# Side-chain swaps in a nanobody against a BLUF domain-containing protein

The target is a BLUF domain-containing protein from Comamonadaceae, possibly a single domain of it.

Target sequence: MSSPALECFFYHSVLADGQDAGCVSDIIRTARRFNAEHDITGVLVFDGEHFCQYLEGPAGPLGQLIGRLMMDPRHQGFMPLIHQPLQSPRRYAGWSMAFALLDDSAVLAPLLERDADTALGYLEEIQCKLDMA

Starting nanobody, numbered sequentially along the chain: QVQLQESGGGLVQAGGSLRVSCAASGRSLRDLVPAWFRQAPGKEREFLAAMANEKYTTYGDSVRGRFTISRDYAKNSVDLQLDGLRPEDTAVYYCAARDLSPPYSDGPGNLYWGQGTQVTVSS

Backbone model:
């Protein structure tokens, strides 16, 4: 029996004008429910202005989630960096949506300048400093 | 200002194929993330496919393996090839595009929609 085809997806975006950070708790709750139902795991990082999110899971449900992210009016400047077959074990197994809130936008700023080839490496570098819940 | 215009819709028998096209004007598709959606009467708009970047294409679960998105930079167009059509694929098909330019893009104006093209699949 073949393993299910898993993919990963990584993007950054910006909280939309007119939204306050209070919407983030609703985003997390909804994401955790959807992701748990569809075997999706990942992390959402927010610094008060910028989002980045890494997701891993079955290609079909992940595609649906990407479409929902594109349509979500709570963020703008949607910039996908990575969408490819998952080539290693899951990075966030057991986390339907890990969440890290940062007080310092300098942590995410280098990510905004990185290309796809280096973006995951940077996420891994900062991951040990994230206070995930 | 970005304008999107769909074409290629029509009536087709179940099992058949159809190609819908979206011509963009005002901006190059190199600066946009194009996508296709559809909406049947009484249903929510459904995501079908997007070319998020030169490297990244994604499909909705209901159409994976049957629909193919592609773009032609010379024509500044994005197409959706619809294969293995079923009556439940009957809908208005919408082209959409989001600004690729990060956070300095106009928020309310950075998602653009076409007028839609009707696809009807008879059994």
């Amino acid at each position: 029996m073949s393993s299910p085809a898993l993919e990963c997806f990584f993007y950054h975006s910006v909280l939309a004008d007119g939204q306050d950070a209070g919407c983030v708790s609703d985003i997390i709750r909804t994401a955790r429910r959807f992701n748990a139902e569809h075997d999706i795991t990942g992390v959402l990082v927010f610094d008060g202005e910028h989002f980045c999110q890494y997701l891993e899971g079955p290609a079909g449900p992940l595609g649906q989630l990407i479409g929902r992210l594109m349509m979500d009016p709570r963020h703008q400047g949607f910039m996908p960096l990575i969408h490819q077959p998952l080539q290693s074990p899951r990075r966030y197994a057991g986390w339907s949506m890990a969440f890290a809130l940062l007080d310092d936008s300098a942590v995410l700023a280098p990510l905004l300048e990185r290309d796809a080839d280096t973006a995951l490496g940077y996420l891994e570098e900062i991951q040990c400093k994230l206070d995930m819940a | 200002q970005v304008q999107l215009q769909e074409s290629g819709g029509g009536l087709v028998q179940a099992g058949g194929s159809l190609r819908v096209s979206c011509a963009a004007s005002g901006r190059s598709l190199r600066d946009l993330v194009p996508a296709w959606f559809r909406q049947a009467p009484g249903k929510e708009r459904e995501f079908l496919a997007a070319m998020a970047n030169e490297k990244y294409t994604t499909y909705g679960d209901s159409v994976r393996g049957r629909f193919t998105i592609s773009r032609d930079y010379a024509k500044n167009s994005v197409d959706l090839q619809l294969d293995g059509l079923r009556p439940e694929d009957t809908a208005v098909y919408y082209c959409a595009a989001r600004d690729l330019s990060p956070p300095y893009s106009d928020g309310p104006g950075n998602l653009y929609w076409g007028q839609g093209t009707q696809v009807t699949v008879s059994s």

Every structure and every effect on binding here was a computed judgment from a predicted interface, not a measurement.

## Y56S, T58Y and S101L

In the binder's CDR2, Tyr56 rested against the target's His83 and Thr58 against its Ile66, while Ser101 in CDR3 grazed its Gly77. Summary for these swaps: a predicted setback.

The variant could not be placed reliably on the target, so contacts offered no explanation. The starting design remained the incumbent, the best so far.

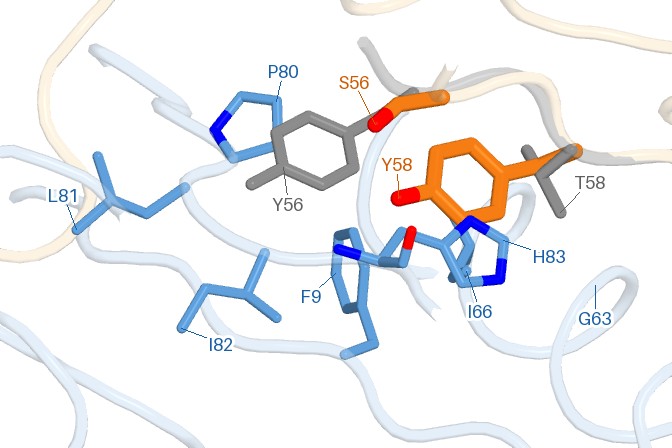
T58Y and Y56S laid onto the earlier pose near the target's Ile66, Pro80 and His83, with old side chains gray, new ones orange and target residues blue. Here and below, any dashes link polar atoms that lie close in one sampled model; the description keeps to bonds found in a majority of the models.

## T58V and G109N

The binder's Thr58 lay against the target's Ile66, and Gly109 in CDR3 had no consistent partner. Here's my read on the pair: probably a large gain in predicted affinity.

Val58 kept the Ile66 contact, and Asn109 hydrogen-bonded to the backbone of the target's Pro73. Valine resembles threonine with a methyl in place of the hydroxyl, which plausibly suited a greasy neighbor. Either swap could have mattered, and both entered the incumbent.

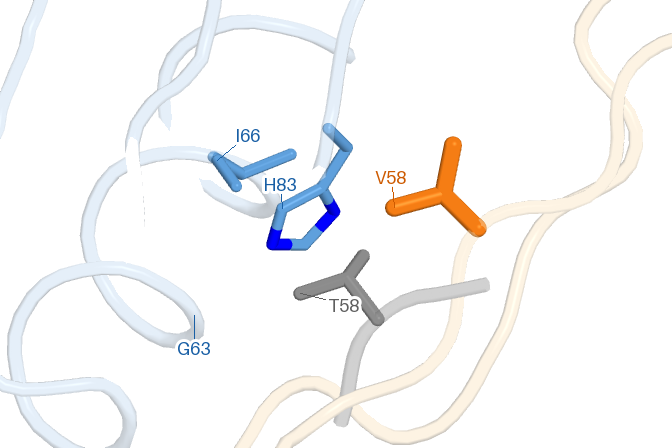
T58V beside the target's Gly63, Ile66 and His83.

## A52L, R98K and Y104D

In CDR2, Ala52 brushed the target's Met70 and Pro80. In CDR3, Arg98 hydrogen-bonded to the target backbone at Met70, Asp72 and His75 and leaned on Met71, while Tyr104 met the target's Gly77 and Met79. The variant's modelled grip was looser than before.

The binder settled in a different position, with Leu52 against the target's His83, Lys98 against its Phe78 and Asp104 unengaged. Losing the backbone bonds may have hurt, but no single swap could be blamed. The incumbent stayed.

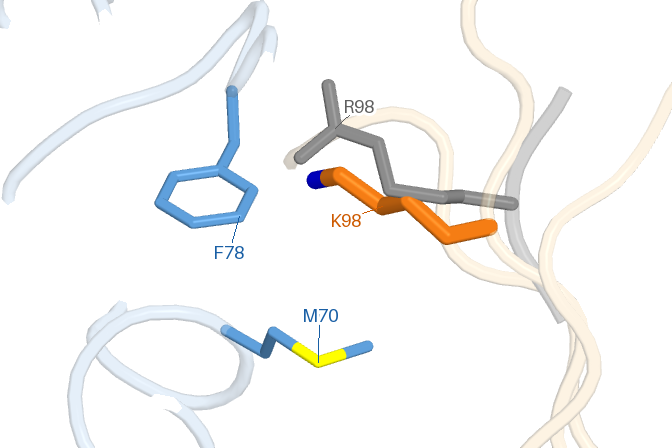
R98K near the target's Met70 and Phe78, with the old binder laid onto the new pose.

## R98Y, S101L and N109L

All three original CDR3 residues hydrogen-bonded to the target's backbone: Arg98 at Met70, Asp72 and His75, Ser101 at Gly77, and Asn109 at Pro73. Arg98 and Ser101 also touched the target's Met71 and Gln76, respectively. Summary for the trio: a large predicted setback.

No trustworthy binding arrangement emerged, and the swaps were dropped. One possible cause was that tyrosine cannot reproduce arginine's charged hydrogen-bond donors.

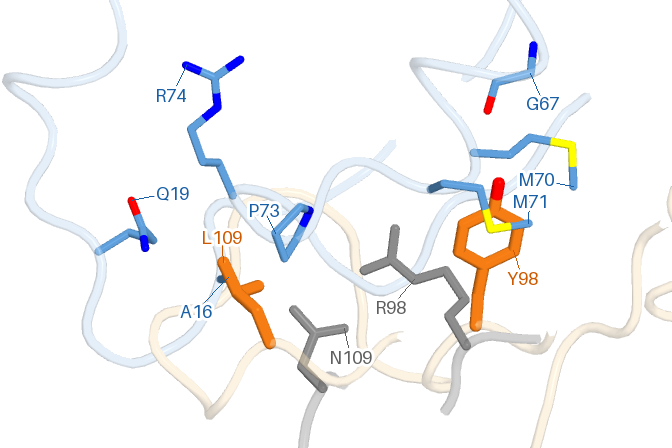
R98Y and N109L laid onto the earlier pose near the target's Met70, Met71 and Pro73.

## L100P

Leu100, in the binder's CDR3, had no lasting contact with the target. My read on L100P: probably a gain in computed affinity.

Pro100 only skimmed the target's Gly77. Elsewhere, the binder's Val33 and Ala52 took over from Ala50 against the target's Met70, and framework Phe47 gained a backbone hydrogen bond with the target's Gln64. Proline restricts the backbone, so it may have helped by shaping the loop. This lone swap joined the incumbent.

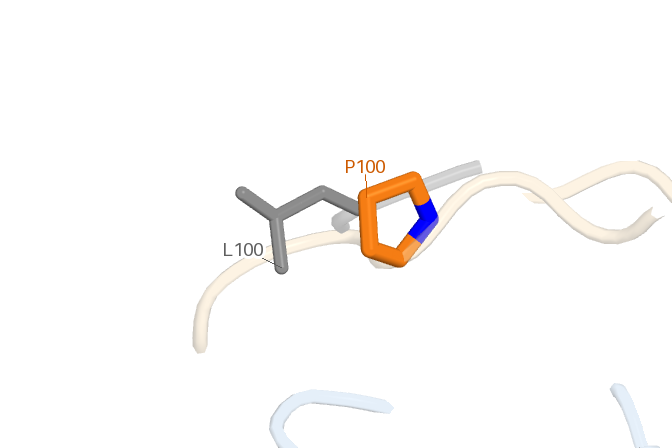
L100P, with no target residue close enough to draw.

## A96P and Y104W

At the base of CDR3, Ala96 lightly touched the target's Met71. The binder's Tyr104 now lay against the target's Val14 and Glu49, hydrogen-bonding to Glu49 and His50. The variant's predicted grip was far looser than before.

Pro96 pressed on Met71, but Trp104 found no stable partner, and the contacts gained with L100P vanished as others formed. Losing tyrosine's hydroxyl or putting proline into a strand could each have been costly. Neither swap was kept.

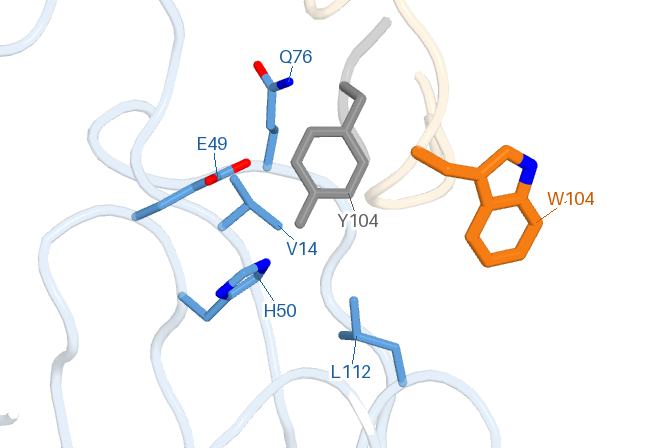
Y104W with the target's Val14, Glu49 and His50.

## Y59V and S105M

Tyr59 in CDR2 grazed the target's Gly60, Gly63 and Gln64, and Ser105 in CDR3 grazed its Asp17 and Gln76. Summary for this pair: a large setback in the predictions.

Val59 remained marginal and Met105 was unengaged. The binder's Val58 lost the target's Met70, and its Pro102 lost a backbone hydrogen bond with the target's Gln76. The old residues may have supported their neighbors, since their own contacts seemed too light to explain the drop. The incumbent held.

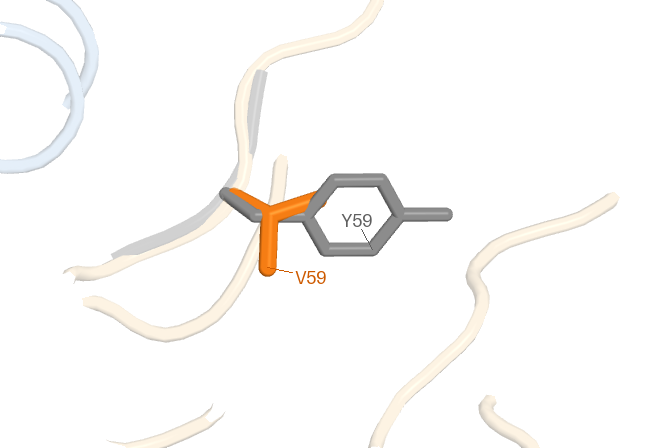
Y59V, with no target residue near enough to show.

## P102T and Y104F

The binder's Pro102 made a backbone hydrogen bond with the target's Gln76, while Tyr104 touched the target's Val14 and bonded to its Glu49 and His50. Here's my read: probably a large loss in modelled affinity.

The complex could not be modelled with confidence. Removing both a loop-stiffening proline and a hydroxyl may have unsettled CDR3. Both swaps were discarded.

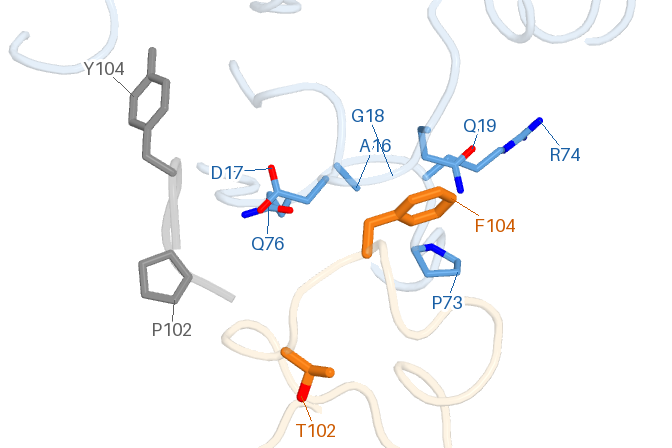
Y104F and P102T laid onto the earlier pose near the target's Asp17, Arg74 and Gln76.

## R98K, D99L and S101Y

In CDR3, Arg98 still bonded to the target backbone at Met70, Asp72 and His75 and touched Met71. Asp99 had no regular partner, and Ser101 touched the target's Gln76 and paired backbone to backbone with its Gly77. The variant's predicted grip was tighter than before.

This time Lys98 preserved all of arginine's contacts, suggesting that either positive side chain could serve these carbonyls. Leu99 stayed unengaged, and Tyr101 lay against Gly77, whose lack of a side chain leaves room for a ring. The binder's Asn110 took over the target's Pro73 from Asn109, and Tyr56 gained the target's Phe9, although Pro102 lost its Gln76 bond and Pro103 left Gly77. All three swaps entered the incumbent, with credit undivided.

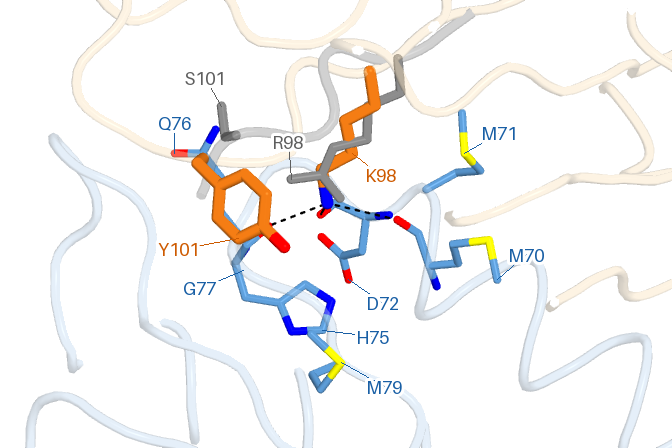
R98K and S101Y beside the target's Met70, Asp72, His75 and Gly77.

## V33I, Y56F and S105P

Val33 in CDR1 touched the target's Met70, and the binder's Ser105 was now unengaged. Tyr56 nestled among the target's Phe9, Ile66, Met70, Pro80 and His83, hydrogen-bonding to His83. Summary for these three: a large computed setback.

Ile33 kept Met70 and Pro105 stayed free, but Phe56 slid toward the target's Pro80 through His83, and the binder's Asn110 let go of the target's Pro73. The missing hydroxyl may have helped position the ring. The incumbent stayed.

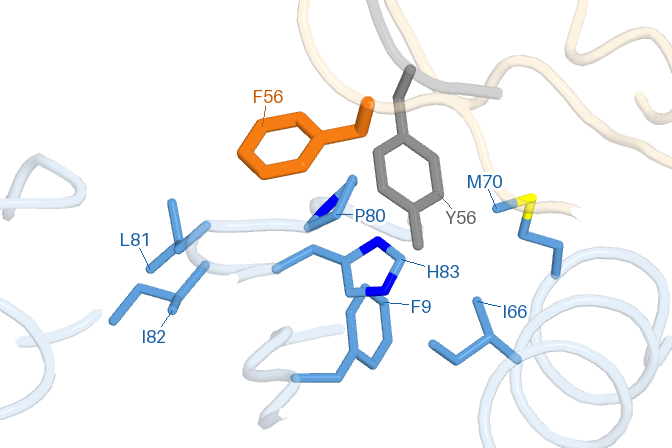
Y56F among the target's Phe9, Ile66, Met70 and Pro80 through His83.

## Y56F, D106G and N110E

The binder's Tyr56 occupied its patch beside the target's His83. In CDR3, Asp106 had no steady partner, while Asn110 rested on the target's Pro73 and bonded to its backbone. My read on this set: probably a large loss in predicted affinity.

No dependable pose was found, and nothing was carried forward. Glutamate cannot normally donate a side-chain hydrogen bond to a carbonyl, so the variant may have lacked both the Pro73 and His83 bonds.

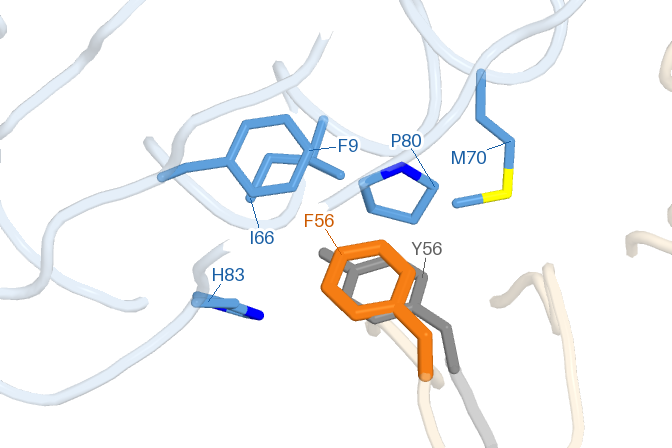
Y56F with the target's Phe9, Ile66, Met70, Pro80 and His83.

## E54D and Y56F

In CDR2, Glu54 made no persistent target contact, while Tyr56 combined ring packing with its bond to the target's His83. The variant's computed grip was looser than before.

Asp54 remained unengaged, and the binder's Ala50 gained the target's Met70. Phe56 kept all of tyrosine's packing partners but lacked the hydrogen bond. This was the clearest hint that the hydroxyl mattered, though E54D could have contributed. The incumbent held.

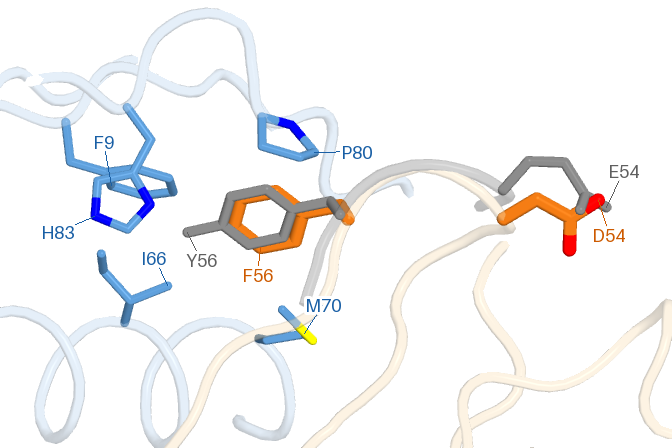
Y56F and E54D, shown with the target's Phe9, Met70 and His83.

## V33I and L111V

The binder's Val33 sat against the target's Met70, and Leu111 in CDR3 against its Pro73. Summary for the pair: a predicted setback.

Ile33 merely brushed the target's Met70 and Met71, and Val111 touched Met71 instead of Pro73. The binder's Ala52 lost Met70, and its Arg64 lost the target's Ala59. All four side chains are hydrophobic, so shape was the likelier issue. Neither swap survived.

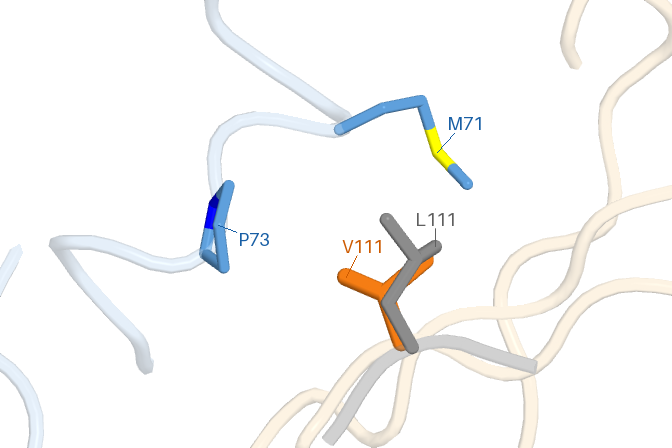
L111V near the target's Met71 and Pro73.

## N53K, Y56V and Y59L

Within CDR2, Asn53 was unengaged, Tyr56 filled its patch by the target's His83, and Tyr59 skimmed the target's Gly63 and Gln64. Here's my read: probably a large drop in modelled affinity.

The binder repositioned. Lys53 met the target's Met79, Val56 scarcely reached its Leu81 and Ala116, and Leu59 grazed its His83. Removing the ring at 56 plausibly cost an anchor, though the swaps were not separated. The incumbent stayed.

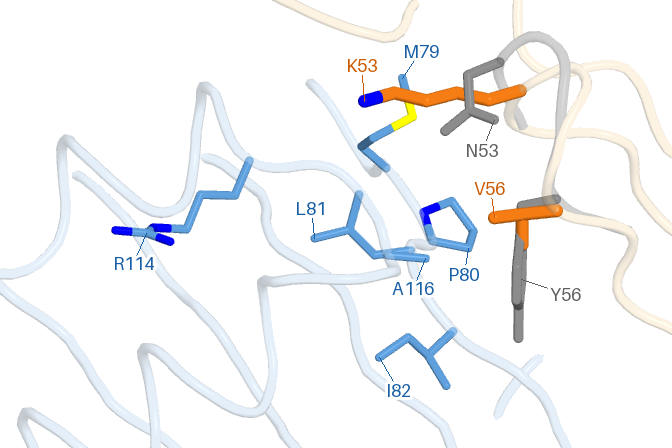
Y56V and N53K near the target's Met79, Leu81 and Ala116, with the old binder laid onto the new pose.

## V33I and Y56F

The binder's Val33 and Tyr56 both touched the target's Met70, with Tyr56 also reaching its Phe9, Ile66, Pro80 and His83. The variant's predicted grip was far looser than before.

Ile33 only grazed the target's Met70 and Phe78, and Phe56 again slid toward its Leu81 and Ile82. Despite new contacts elsewhere, the binder's Tyr101 left the target's Gly77 and Asn110 left its Pro73. The pair was dropped, having shown that the earlier large loss did not require S105P.

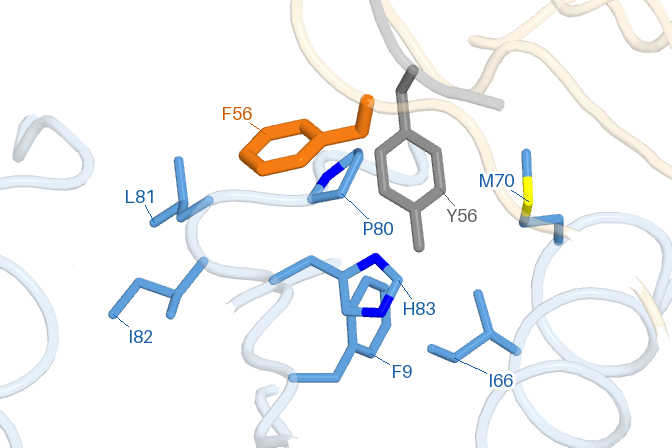
Y56F beside the target's Met70, Leu81, Ile82 and His83.

## P100R and Y101R

In CDR3, Pro100 now shared a backbone hydrogen bond with the target's Gly77, and Tyr101 lay against that same glycine. Summary for the two arginines: a large predicted setback.

Both only skimmed Gly77. In the framework, Asp61 lost its backbone bond with the target's Gln64, and Arg64 left the target's Ala59. Flexible, charged chains probably made poor substitutes for rings against this uncharged spot. The incumbent held.

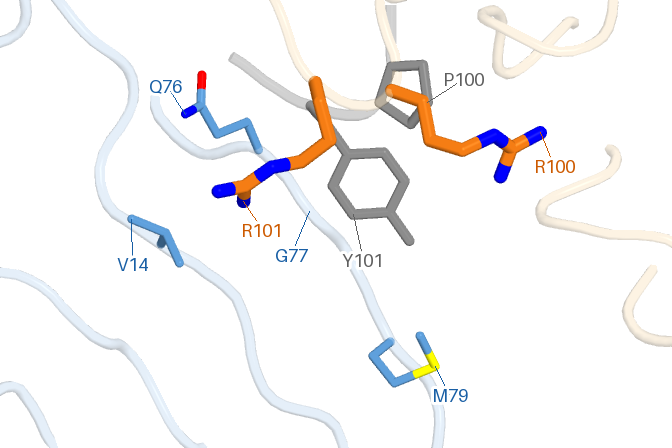
Y101R and P100R near the target's Gln76, Gly77 and Met79.

## V33I, Y104D and L111V

The binder's Val33 touched the target's Met70, Leu111 touched its Pro73, and Tyr104 by now only brushed its Asp17. My read on these swaps: probably a loss in computed affinity.

Ile33 again made only glancing contact, Val111 met the target's Met71 and Pro73, and the binder's Ala50 replaced Ala52 against Met70. Asp104 put a negative charge near Asp17, which may have been repulsive, but V33I and L111V had already fared worse without it. None was kept.

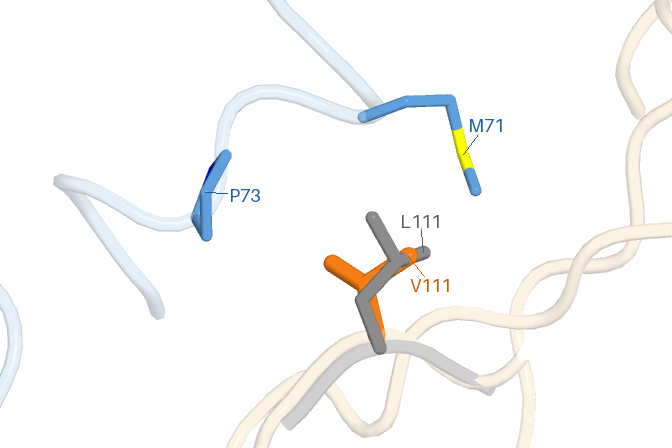
L111V with the target's Met71 and Pro73.

## The best design and what the predictions favor

The best design carried T58V, R98K, D99L, L100P, S101Y and G109N. It was predicted to bind far better than the start, with moderate confidence in its interface.

Final sequence: QVQLQESGGGLVQAGGSLRVSCAASGRSLRDLVPAWFRQAPGKEREFLAAMANEKYTVYGDSVRGRFTISRDYAKNSVDLQLDGLRPEDTAVYYCAAKLPYPPYSDGPNNLYWGQGTQVTVSS

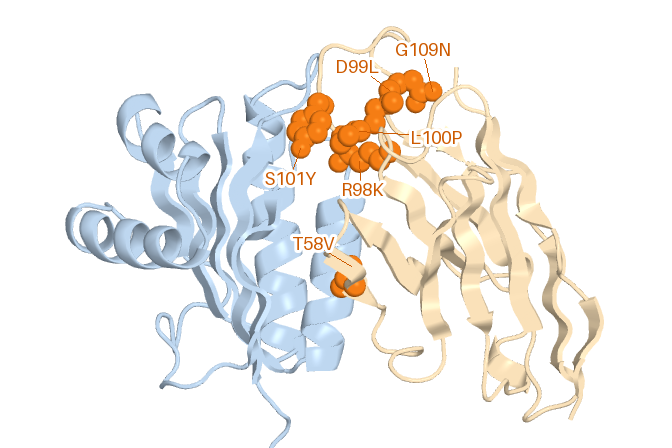
The whole final complex, with the target pale blue, the binder pale orange and side chains that differ from the start as orange spheres.

The predictions favored hydrophobic cover for the target's helix around Ile66, Met70 and Met71, supplied by the binder's Val33, Ala35, Phe37, Phe47, Ala52 and Val58. They also favored tyrosine at binder position 56, its ring against the hydrophobic patch and its hydroxyl available to the target's His83.

Along the target's loop from Asp72 to Gly77, the preferred binder offered hydrogen bonds to the backbone: lysine or arginine at 98, and an asparagine at 109 or 110 for Pro73, with Leu111 alongside. Pro100 and Tyr101 covered the target's Gly77, and the proline was the only swap shown to help by itself.

The changes to avoid came from combined swaps, so each is tentative: replacing the binder's Tyr56, Tyr59 or Tyr104, enlarging Val33, shortening Leu111, putting tyrosine at 98 or glutamate at 110, and trading the rings at 100 and 101 for arginines.